# Shaping a minibinder for an archaeal GMP synthase subunit

How can a small helical protein fit a surface that mixes aromatic rings, charged side chains and exposed backbone? Rings offer nonpolar surface to cover, while polar groups need new partners when they lose contact with water. This is the problem posed by a site, built from loops and a little helix and strand, on archaeal GMP synthase [glutamine-hydrolyzing] subunit A.

Target sequence: MKIYIIDNGGQWTHREWRTVRDLGVDSTIVPNTVDADVLADADGIILSGGPASIESEISKLGNIKEYMHRYNYPVLGICVGAQFIAIDSGGRVSKALHAEYGKKIVNFTSKDGIFYNIPDSINAWENHNDEIKSISDDYIICAYSDTCRVQAFYHKNRDIFGVQFHPEVNNTEHGTTIFKNFIEKCRR

Starting binder sequence: QNGPPTARDRALFRRILRQAGFDDEDFDHFYERNKEKSVDEFMRILAKTFGLDFEDIRYNYLNR

Backbone model:
Amino acid sequence: MKIYIIDNGGQWTHREWRTVRDLGVDSTIVPNTVDADVLADADGIILSGGPASIESEISKLGNIKEYMHRYNYPVLGICVGAQFIAIDSGGRVSKALHAEYGKKIVNFTSKDGIFYNIPDSINAWENHNDEIKSISDDYIICAYSDTCRVQAFYHKNRDIFGVQFHPEVNNTEHGTTIFKNFIEKCRR
Amino acid sequence: QNGPPTARDRALFRRILRQAGFDDEDFDHFYERNKEKSVDEFMRILAKTFGLDFEDIRYNYLNR
Repeated sequence: MKIYIIDNGGQWTHREWRTVRDLGVDSTIVPNTVDADVLADADGIILSGGPASIESEISKLGNIKEYMHRYNYPVLGICVGAQFIAIDSGGRVSKALHAEYGKKIVNFTSKDGIFYNIPDSINAWENHNDEIKSISDDYIICAYSDTCRVQAFYHKNRDIFGVQFHPEVNNTEHGTTIFKNFIEKCRR
Repeated sequence: QNGPPTARDRALFRRILRQAGFDDEDFDHFYERNKEKSVDEFMRILAKTFGLDFEDIRYNYLNR
């Protein structure tokens, strides 16, 4: 099994790579500018976080639209990666009313997709200035916080998942379980 | 606001992260991503990224 971590310039990309590796899976970080043919052997991809403001700087996310659509592997978007999935669906992302930084309580309304075997509420690490305002009805919104309506979602029919928080950071409770559940989706 | 972190600054900040319970891989990735920034901006991002107190980091830097 091979999972690529798509580097969008985030501070925690190495932990996404390390978490997948430590779960026994071949993990490789690649720039968001590699030709999509590089991903031909992927069993799944992770769209990492990054500093880009999606509203004004979407070009800094390079080729990730193509990576999502070229192949049928599962996709997990983290932070800006999740915001991109929302935009790609026809949704909206804009500046959050209250930027989230540090530990926040995230509440799950559904634990389908990759969110099974975790509590209904977790402390999660947040570091974002933008938030998802809407996402296509092809997705189920399945988590929120007091200050951010869309904390997690999954596609109704495809293995496409998003989280606004950072499951790769030690301060996120059950983050490793989310990665394990994603890896299970990547098994064929 | 100064130039990028020096080698001495790098060693200090690595030690700060170790004392906070982070490993050298966490620091080395952070350093590579932020090494071209001014040392002031580097410290601010370090504090935010790892949940540390910026004023404590700055105090240790000024008294290194």

All structures and binding outcomes here are computed predictions, not measurements. The starting minibinder has 64 residues and cannot be placed on the target with confidence. Each variant is made from the best design so far and compared with it, and every substitution is in the binder.

## Variant 1: F30Y and F50W

What happens when Phe30 in binder helix 2 becomes tyrosine and Phe50 in helix 3 becomes tryptophan?

Result: The pair is predicted to be damaging. Both side chains grow and gain a hydrogen-bond donor, but neither design has a reliable placement, so no contacts explain the difference. The starting design is kept.

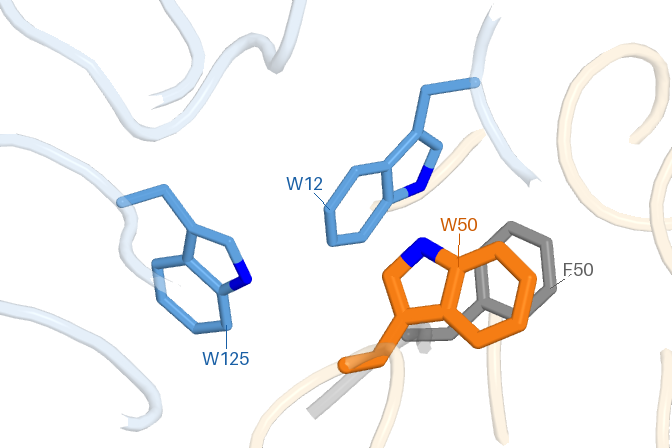
The F50W site with target Trp12 and Trp125, showing the old side chain in gray, the new one in orange and target residues in blue. Each close-up shows one of several predicted models, with close polar atoms joined by dashes; some don't hold up in repeat predictions, and the text doesn't count them.

## Variant 2: H29V and Y59R

How does the binder fare with valine for His29 in helix 2 and arginine for Tyr59 in helix 4?

Result: Together they are predicted to be advantageous. The binder now takes a defined position, with its Val29 resting against target Gln11 and His14, while its Arg59 makes no lasting contact. A compact nonpolar side chain plausibly fits this spot better than a histidine ring, although the two substitutions are not tested separately. Both are carried forward.

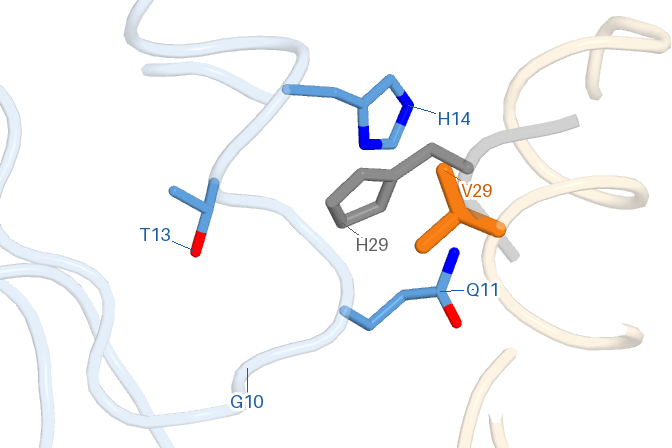
The H29V site with target Gly10, Gln11, Thr13 and His14.

## Variant 3: V29Y and K48A

What follows from putting tyrosine at binder position 29 and trimming Lys48, in helix 3, to alanine?

Result: This combination is predicted to be damaging. Beforehand, binder Val29 touches target Gln11 and His14, and binder Lys48 lies against target Tyr101. Afterward, the binder's position is uncertain. Added bulk at one site or lost contact surface at the other could be responsible. Neither substitution is kept.

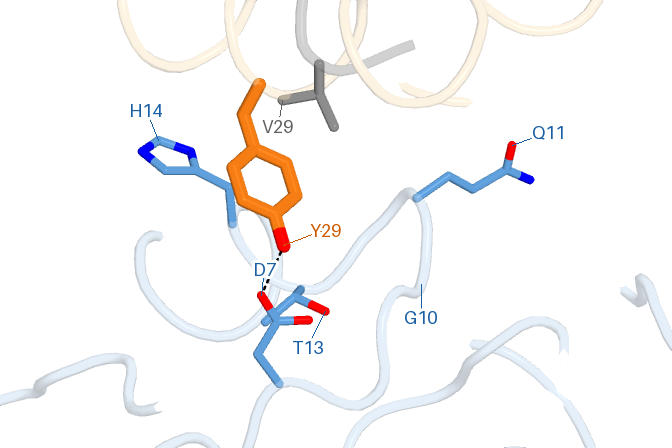
The V29Y site with target Asp7, Gly10, Gln11, Thr13 and His14.

## Variant 4: T49I

What is the effect of replacing Thr49, in binder helix 3, with isoleucine?

Result: T49I is predicted to be damaging in this design. The threonine sits against target Gln11. Isoleucine keeps the branched shape but trades the hydroxyl for a larger hydrocarbon group. The variant has no dependable placement, and the contacts do not show why. Threonine stays.

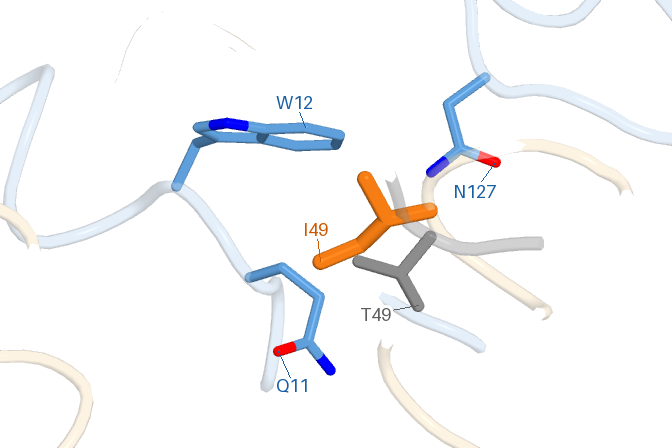
The T49I site with target Gln11, Trp12 and Asn127.

## Variant 5: F22D and G51Y

What if two binder loop residues change, Phe22 to aspartate and Gly51 to tyrosine?

Result: The variant is predicted to be severely damaging. Binder Phe22 nestles against target Trp12 and Trp125, and binder Gly51 just grazes that same Trp125. With both replaced, no clear binding arrangement emerges. A small charged group is probably a poor substitute for a ring beside two tryptophans, and tyrosine may not fit where glycine does. Either could matter, and both are dropped.

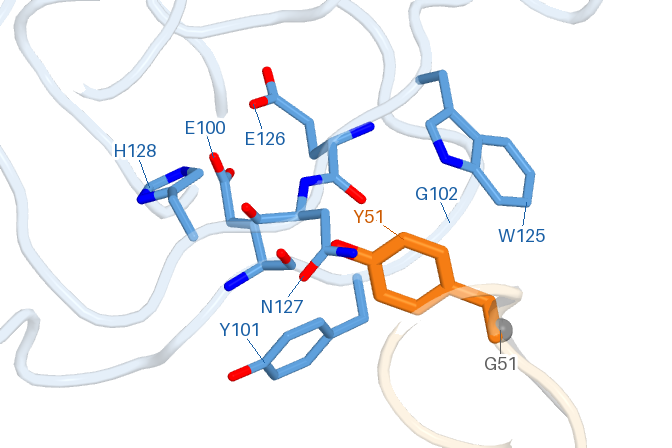
G51Y, with the variant overlaid on the earlier design's pose, alongside target residues including Tyr101, Trp125 and Asn127.

## Variant 6: E32A and S38P

How does the binder respond to alanine for Glu32 in helix 2 and proline for Ser38 in a loop?

Result: These substitutions are predicted to be advantageous. Neither position touches the target consistently, before or after, but binder Lys48 gains a hydrogen bond to target Tyr101. Alanine favors helices and proline restricts backbone motion, so the benefit may come indirectly from a steadier binder fold. The share of each is unknown, and both are carried forward.

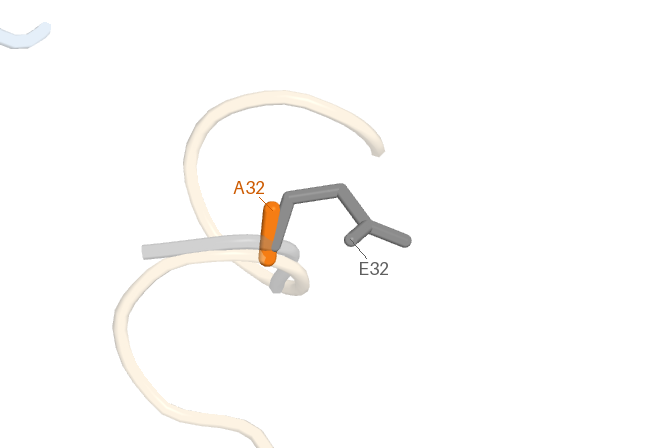
The E32A site, with no target residue near enough to be drawn.

## Variant 7: T49E and F54Y

What comes of changing binder Thr49 to glutamate and Phe54, in helix 4, to tyrosine?

Result: The two together are predicted to be strongly damaging. In the best design so far, binder Thr49 contacts target Gln11, and binder Phe54 has no regular target partner. The variant cannot be positioned reliably. A new charge at the interface may be costly, but an effect of the tyrosine on the binder's fold cannot be excluded. Neither is kept.

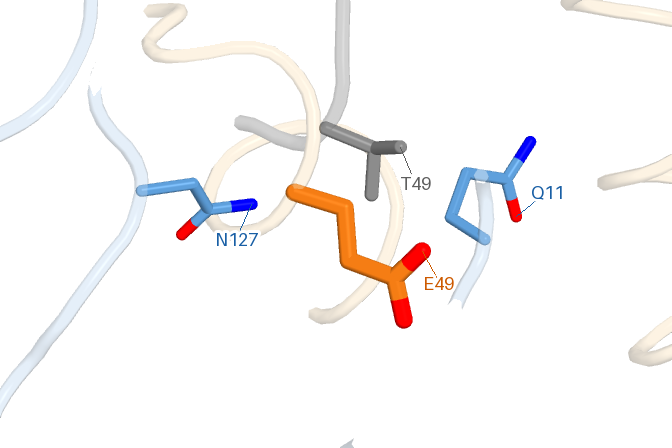
The T49E site with target Gln11 and Asn127.

## Variant 8: D26Y

What does tyrosine do in place of Asp26, in binder helix 2?

Result: D26Y is predicted to be highly damaging. The aspartate forms a salt bridge with target Arg15, a hydrogen bond to target His14 and a backbone hydrogen bond with target Gln11, and it leans on target Trp12. With tyrosine, the binder has no settled position. A large neutral ring probably cannot reproduce this close polar network. Asp26 stays.

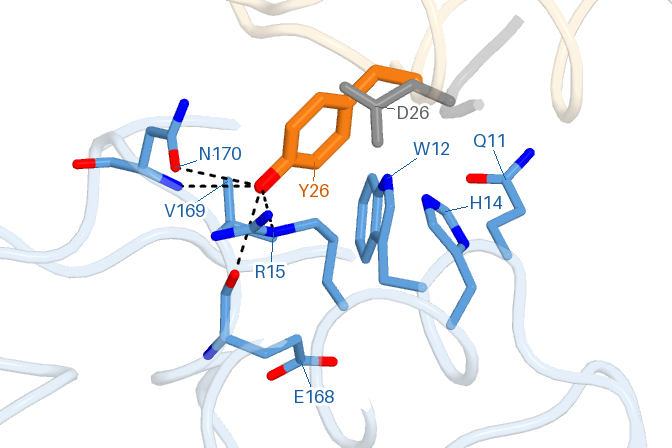
The D26Y site with target residues including Gln11, Trp12, His14 and Arg15.

## Variant 9: F50L and G51L

What happens when leucine replaces both Phe50 and Gly51, where binder helix 3 runs into a loop?

Result: The double substitution is predicted to be severely damaging. Binder Phe50 lies against target Trp12, and binder Gly51 brushes target Trp125, but the variant's placement is unclear. Leucine is nonpolar yet lacks the flat face of phenylalanine, and it needs more room than glycine. Either difference might explain the loss, and both substitutions are discarded.

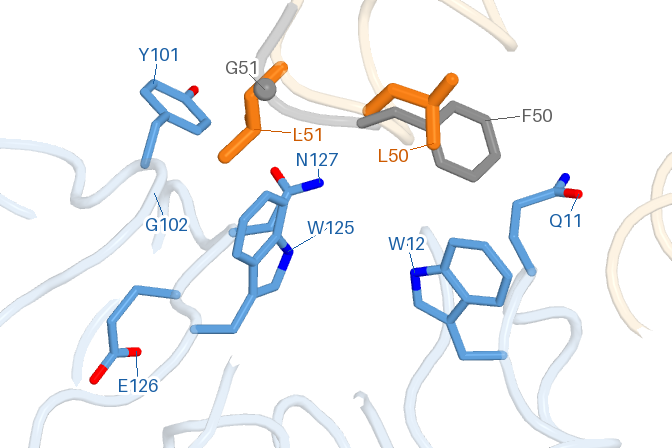
The F50L and G51L sites with target residues including Trp12, Tyr101 and Trp125.

## Variant 10: V29Y

How does tyrosine at binder position 29 fare on its own?

Result: V29Y alone is predicted to be damaging. Like valine, the tyrosine touches target Gln11 and His14, but the surrounding contacts shift. Binder Asp26 gains a salt bridge to target Arg18, and binder Phe30 and Arg33 come against target Gln11.

In exchange, binder Asp23 loses its salt bridge to target Arg15, binder Asp26 loses its backbone hydrogen bond with target Gln11, and binder Arg33 loses its hydrogen bond to the backbone of target Gly9. The larger ring seems to push the interface into a less favorable arrangement. Valine stays.

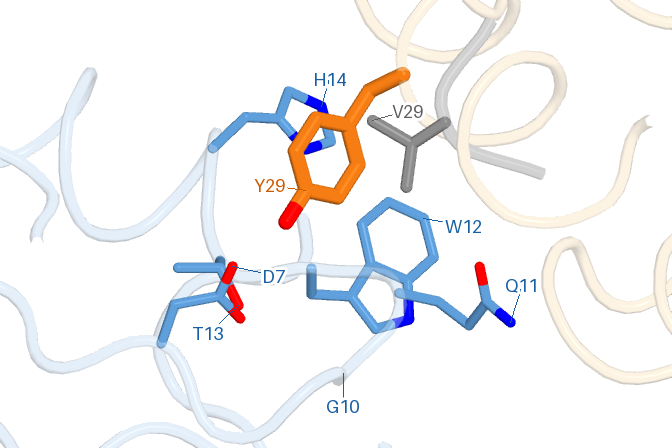
The V29Y site with target residues including Gly10, Gln11, Trp12 and His14.

## Variant 11: D26Q

What if binder Asp26 becomes glutamine?

Result: This substitution is predicted to be strongly damaging. Aspartate engages target Gln11, Trp12, His14 and Arg15, whereas glutamine yields no trustworthy placement. Glutamine can still form hydrogen bonds, but it is longer and uncharged. Taken with D26Y, this suggests that the position needs negative charge, short reach or both. Asp26 is retained.

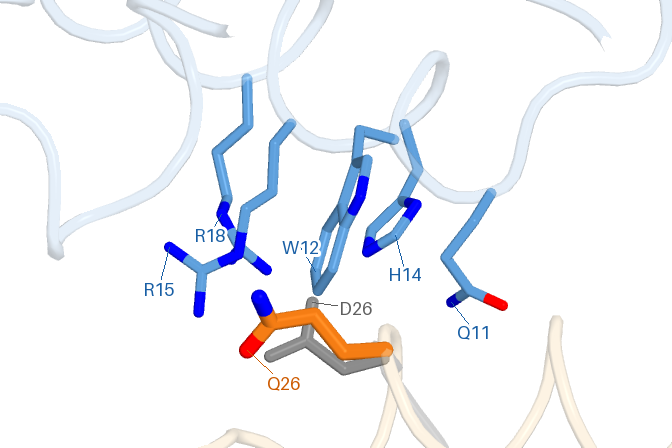
D26Q, with the variant overlaid on the earlier design's pose, alongside target Gln11, Trp12, His14, Arg15 and Arg18.

## Variant 12: E25Q and F50W

What is the effect of glutamine for Glu25, in binder helix 2, together with tryptophan for Phe50?

Result: The pair is predicted to be highly damaging. Binder Glu25 rests on target His14 and forms a salt bridge with target Arg18, while binder Phe50 meets target Trp12. The variant has no well-defined position. E25Q removes the charge needed for the salt bridge, and F50W may crowd the aromatic contact. F50W also appears in variant 1, but never alone, so its own effect is unresolved. Neither is kept.

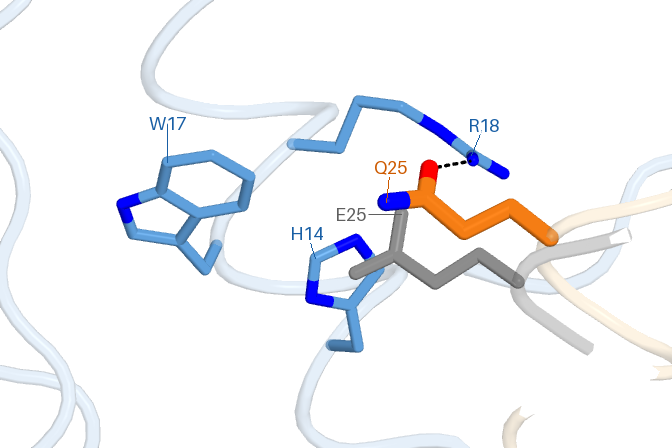
The E25Q site with target His14, Trp17 and Arg18.

## Variant 13: R33K

How does exchanging Arg33 for lysine, in binder helix 2, affect the design?

Result: R33K is predicted to be advantageous. The arginine lies against target Gly9 and Gly10 and hydrogen-bonds to their backbone. Lysine keeps the positive charge but retains only the hydrogen bond to target Gly9, so the contacts do not explain the gain. Its smaller tip may be easier to accommodate beside this loop. R33K is carried forward.

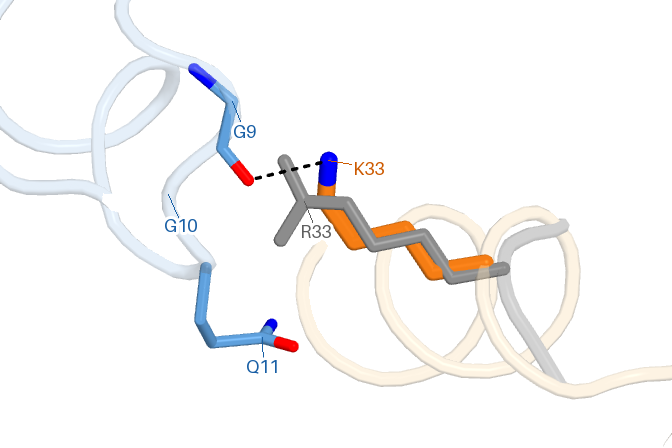
The R33K site with target Gly9, Gly10 and Gln11.

## Variant 14: V29N

What follows when binder Val29 becomes asparagine, which is similar in size but polar?

Result: V29N is predicted to be severely damaging. The asparagine still touches target His14, and it replaces valine's packing against target Gln11 with a hydrogen bond to that residue's backbone. Binder Phe30 also comes into contact with target Gln11. These additions may not repay the cost of stripping water from an amide and giving up valine's nonpolar fit. Valine is retained.

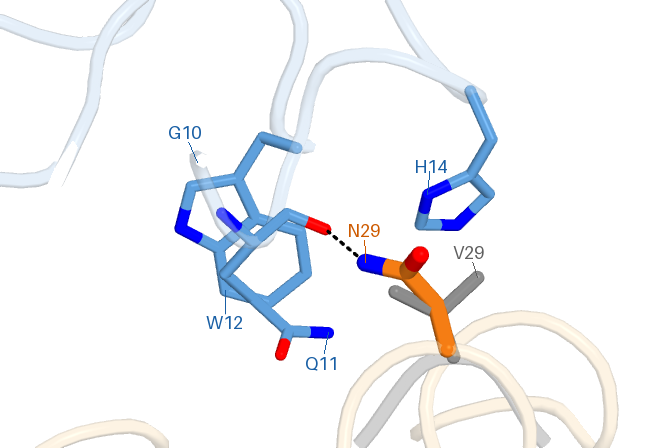
The V29N site with target Gly10, Gln11, Trp12 and His14.

## Variant 15: R10Q

What happens when Arg10, in binder helix 1, becomes glutamine?

Result: R10Q is predicted to be tolerated, leaving the outcome essentially unchanged. Neither side chain makes a persistent contact with the target, which probably explains why losing the charge matters so little. The best design so far keeps Arg10.

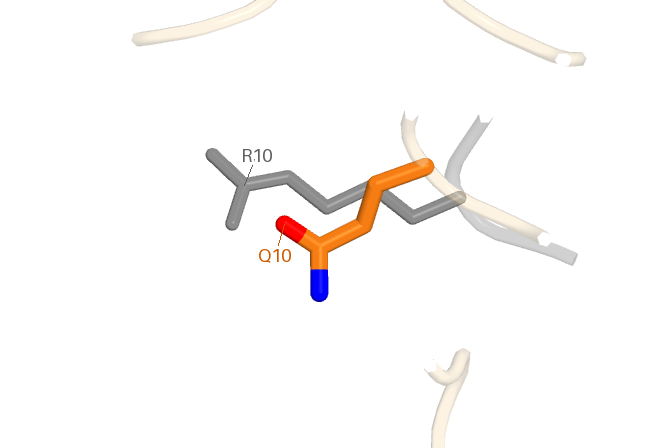
The R10Q site, with no target residue near enough to be drawn.

## Variant 16: T49I

How does isoleucine at binder position 49 fare in a design that now carries E32A, S38P and R33K?

Result: Here T49I is predicted to be advantageous. The isoleucine preserves threonine's contact with target Gln11 and adds a backbone hydrogen bond with target Asn127. Its side chain cannot form hydrogen bonds, so it may help by adjusting how binder helix 3 sits. The same substitution is predicted to be damaging in variant 4, which suggests that its value depends on the rest of the binder. T49I is kept.

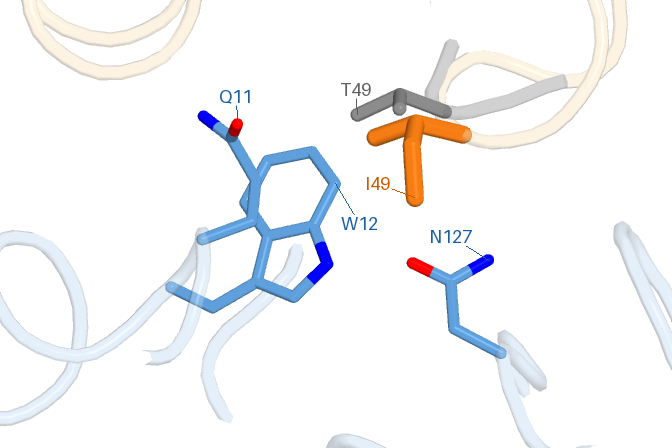
The T49I site with target Gln11, Trp12 and Asn127.

## The final design

The best design overall is variant 16: QNGPPTARDRALFRRILRQAGFDDEDFDVFYAKNKEKPVDEFMRILAKIFGLDFEDIRRNYLNR

It carries H29V, E32A, R33K, S38P, T49I and Y59R. It is predicted to be a large improvement on the starting design, and its interface is modelled with confidence.

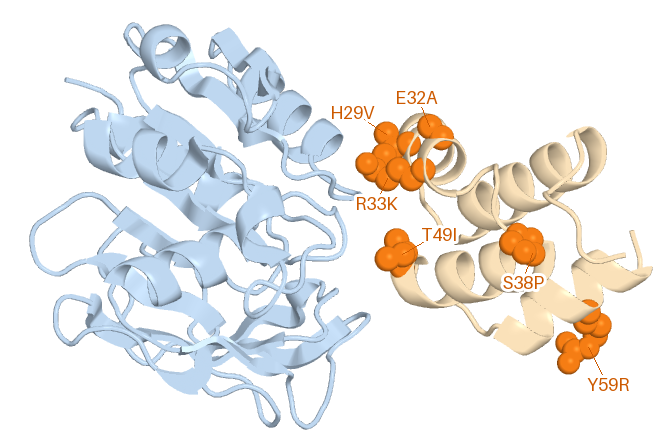
The whole final complex, with the target in pale blue, the binder in pale orange and side chains that differ from the start as orange spheres.

## What this target wants from a binder

The predictions favor an acidic patch facing the target's arginines. Binder Asp23 pairs with target Arg15 and Arg18, binder Glu25 with target Arg18, and binder Asp26 with target Arg15. The evidence is clearest for Asp26, which also engages target Gln11, Trp12 and His14.

Beside this patch, they favor nonpolar packing. Binder Phe22 and Phe50 meet target Trp12, with Phe22 also reaching target Trp125, although neither is varied alone. Against target Gln11 and His14, binder position 29 does best with small, hydrophobic valine.

The favored design also uses Lys33 to reach the backbone of target Gly9, Lys48 to lie against target Tyr101, and Ile49 to engage target Gln11 and Asn127. The isoleucine is favored only in the later background.

The predictions argue against neutral replacements for binder Asp26 and against bulky or polar side chains at position 29. Less certainly, because the substitutions come in pairs, they disfavor acids at binder positions 22 and 49, removing the charge at 25 or 48, replacing Phe50, and adding bulk at Gly51.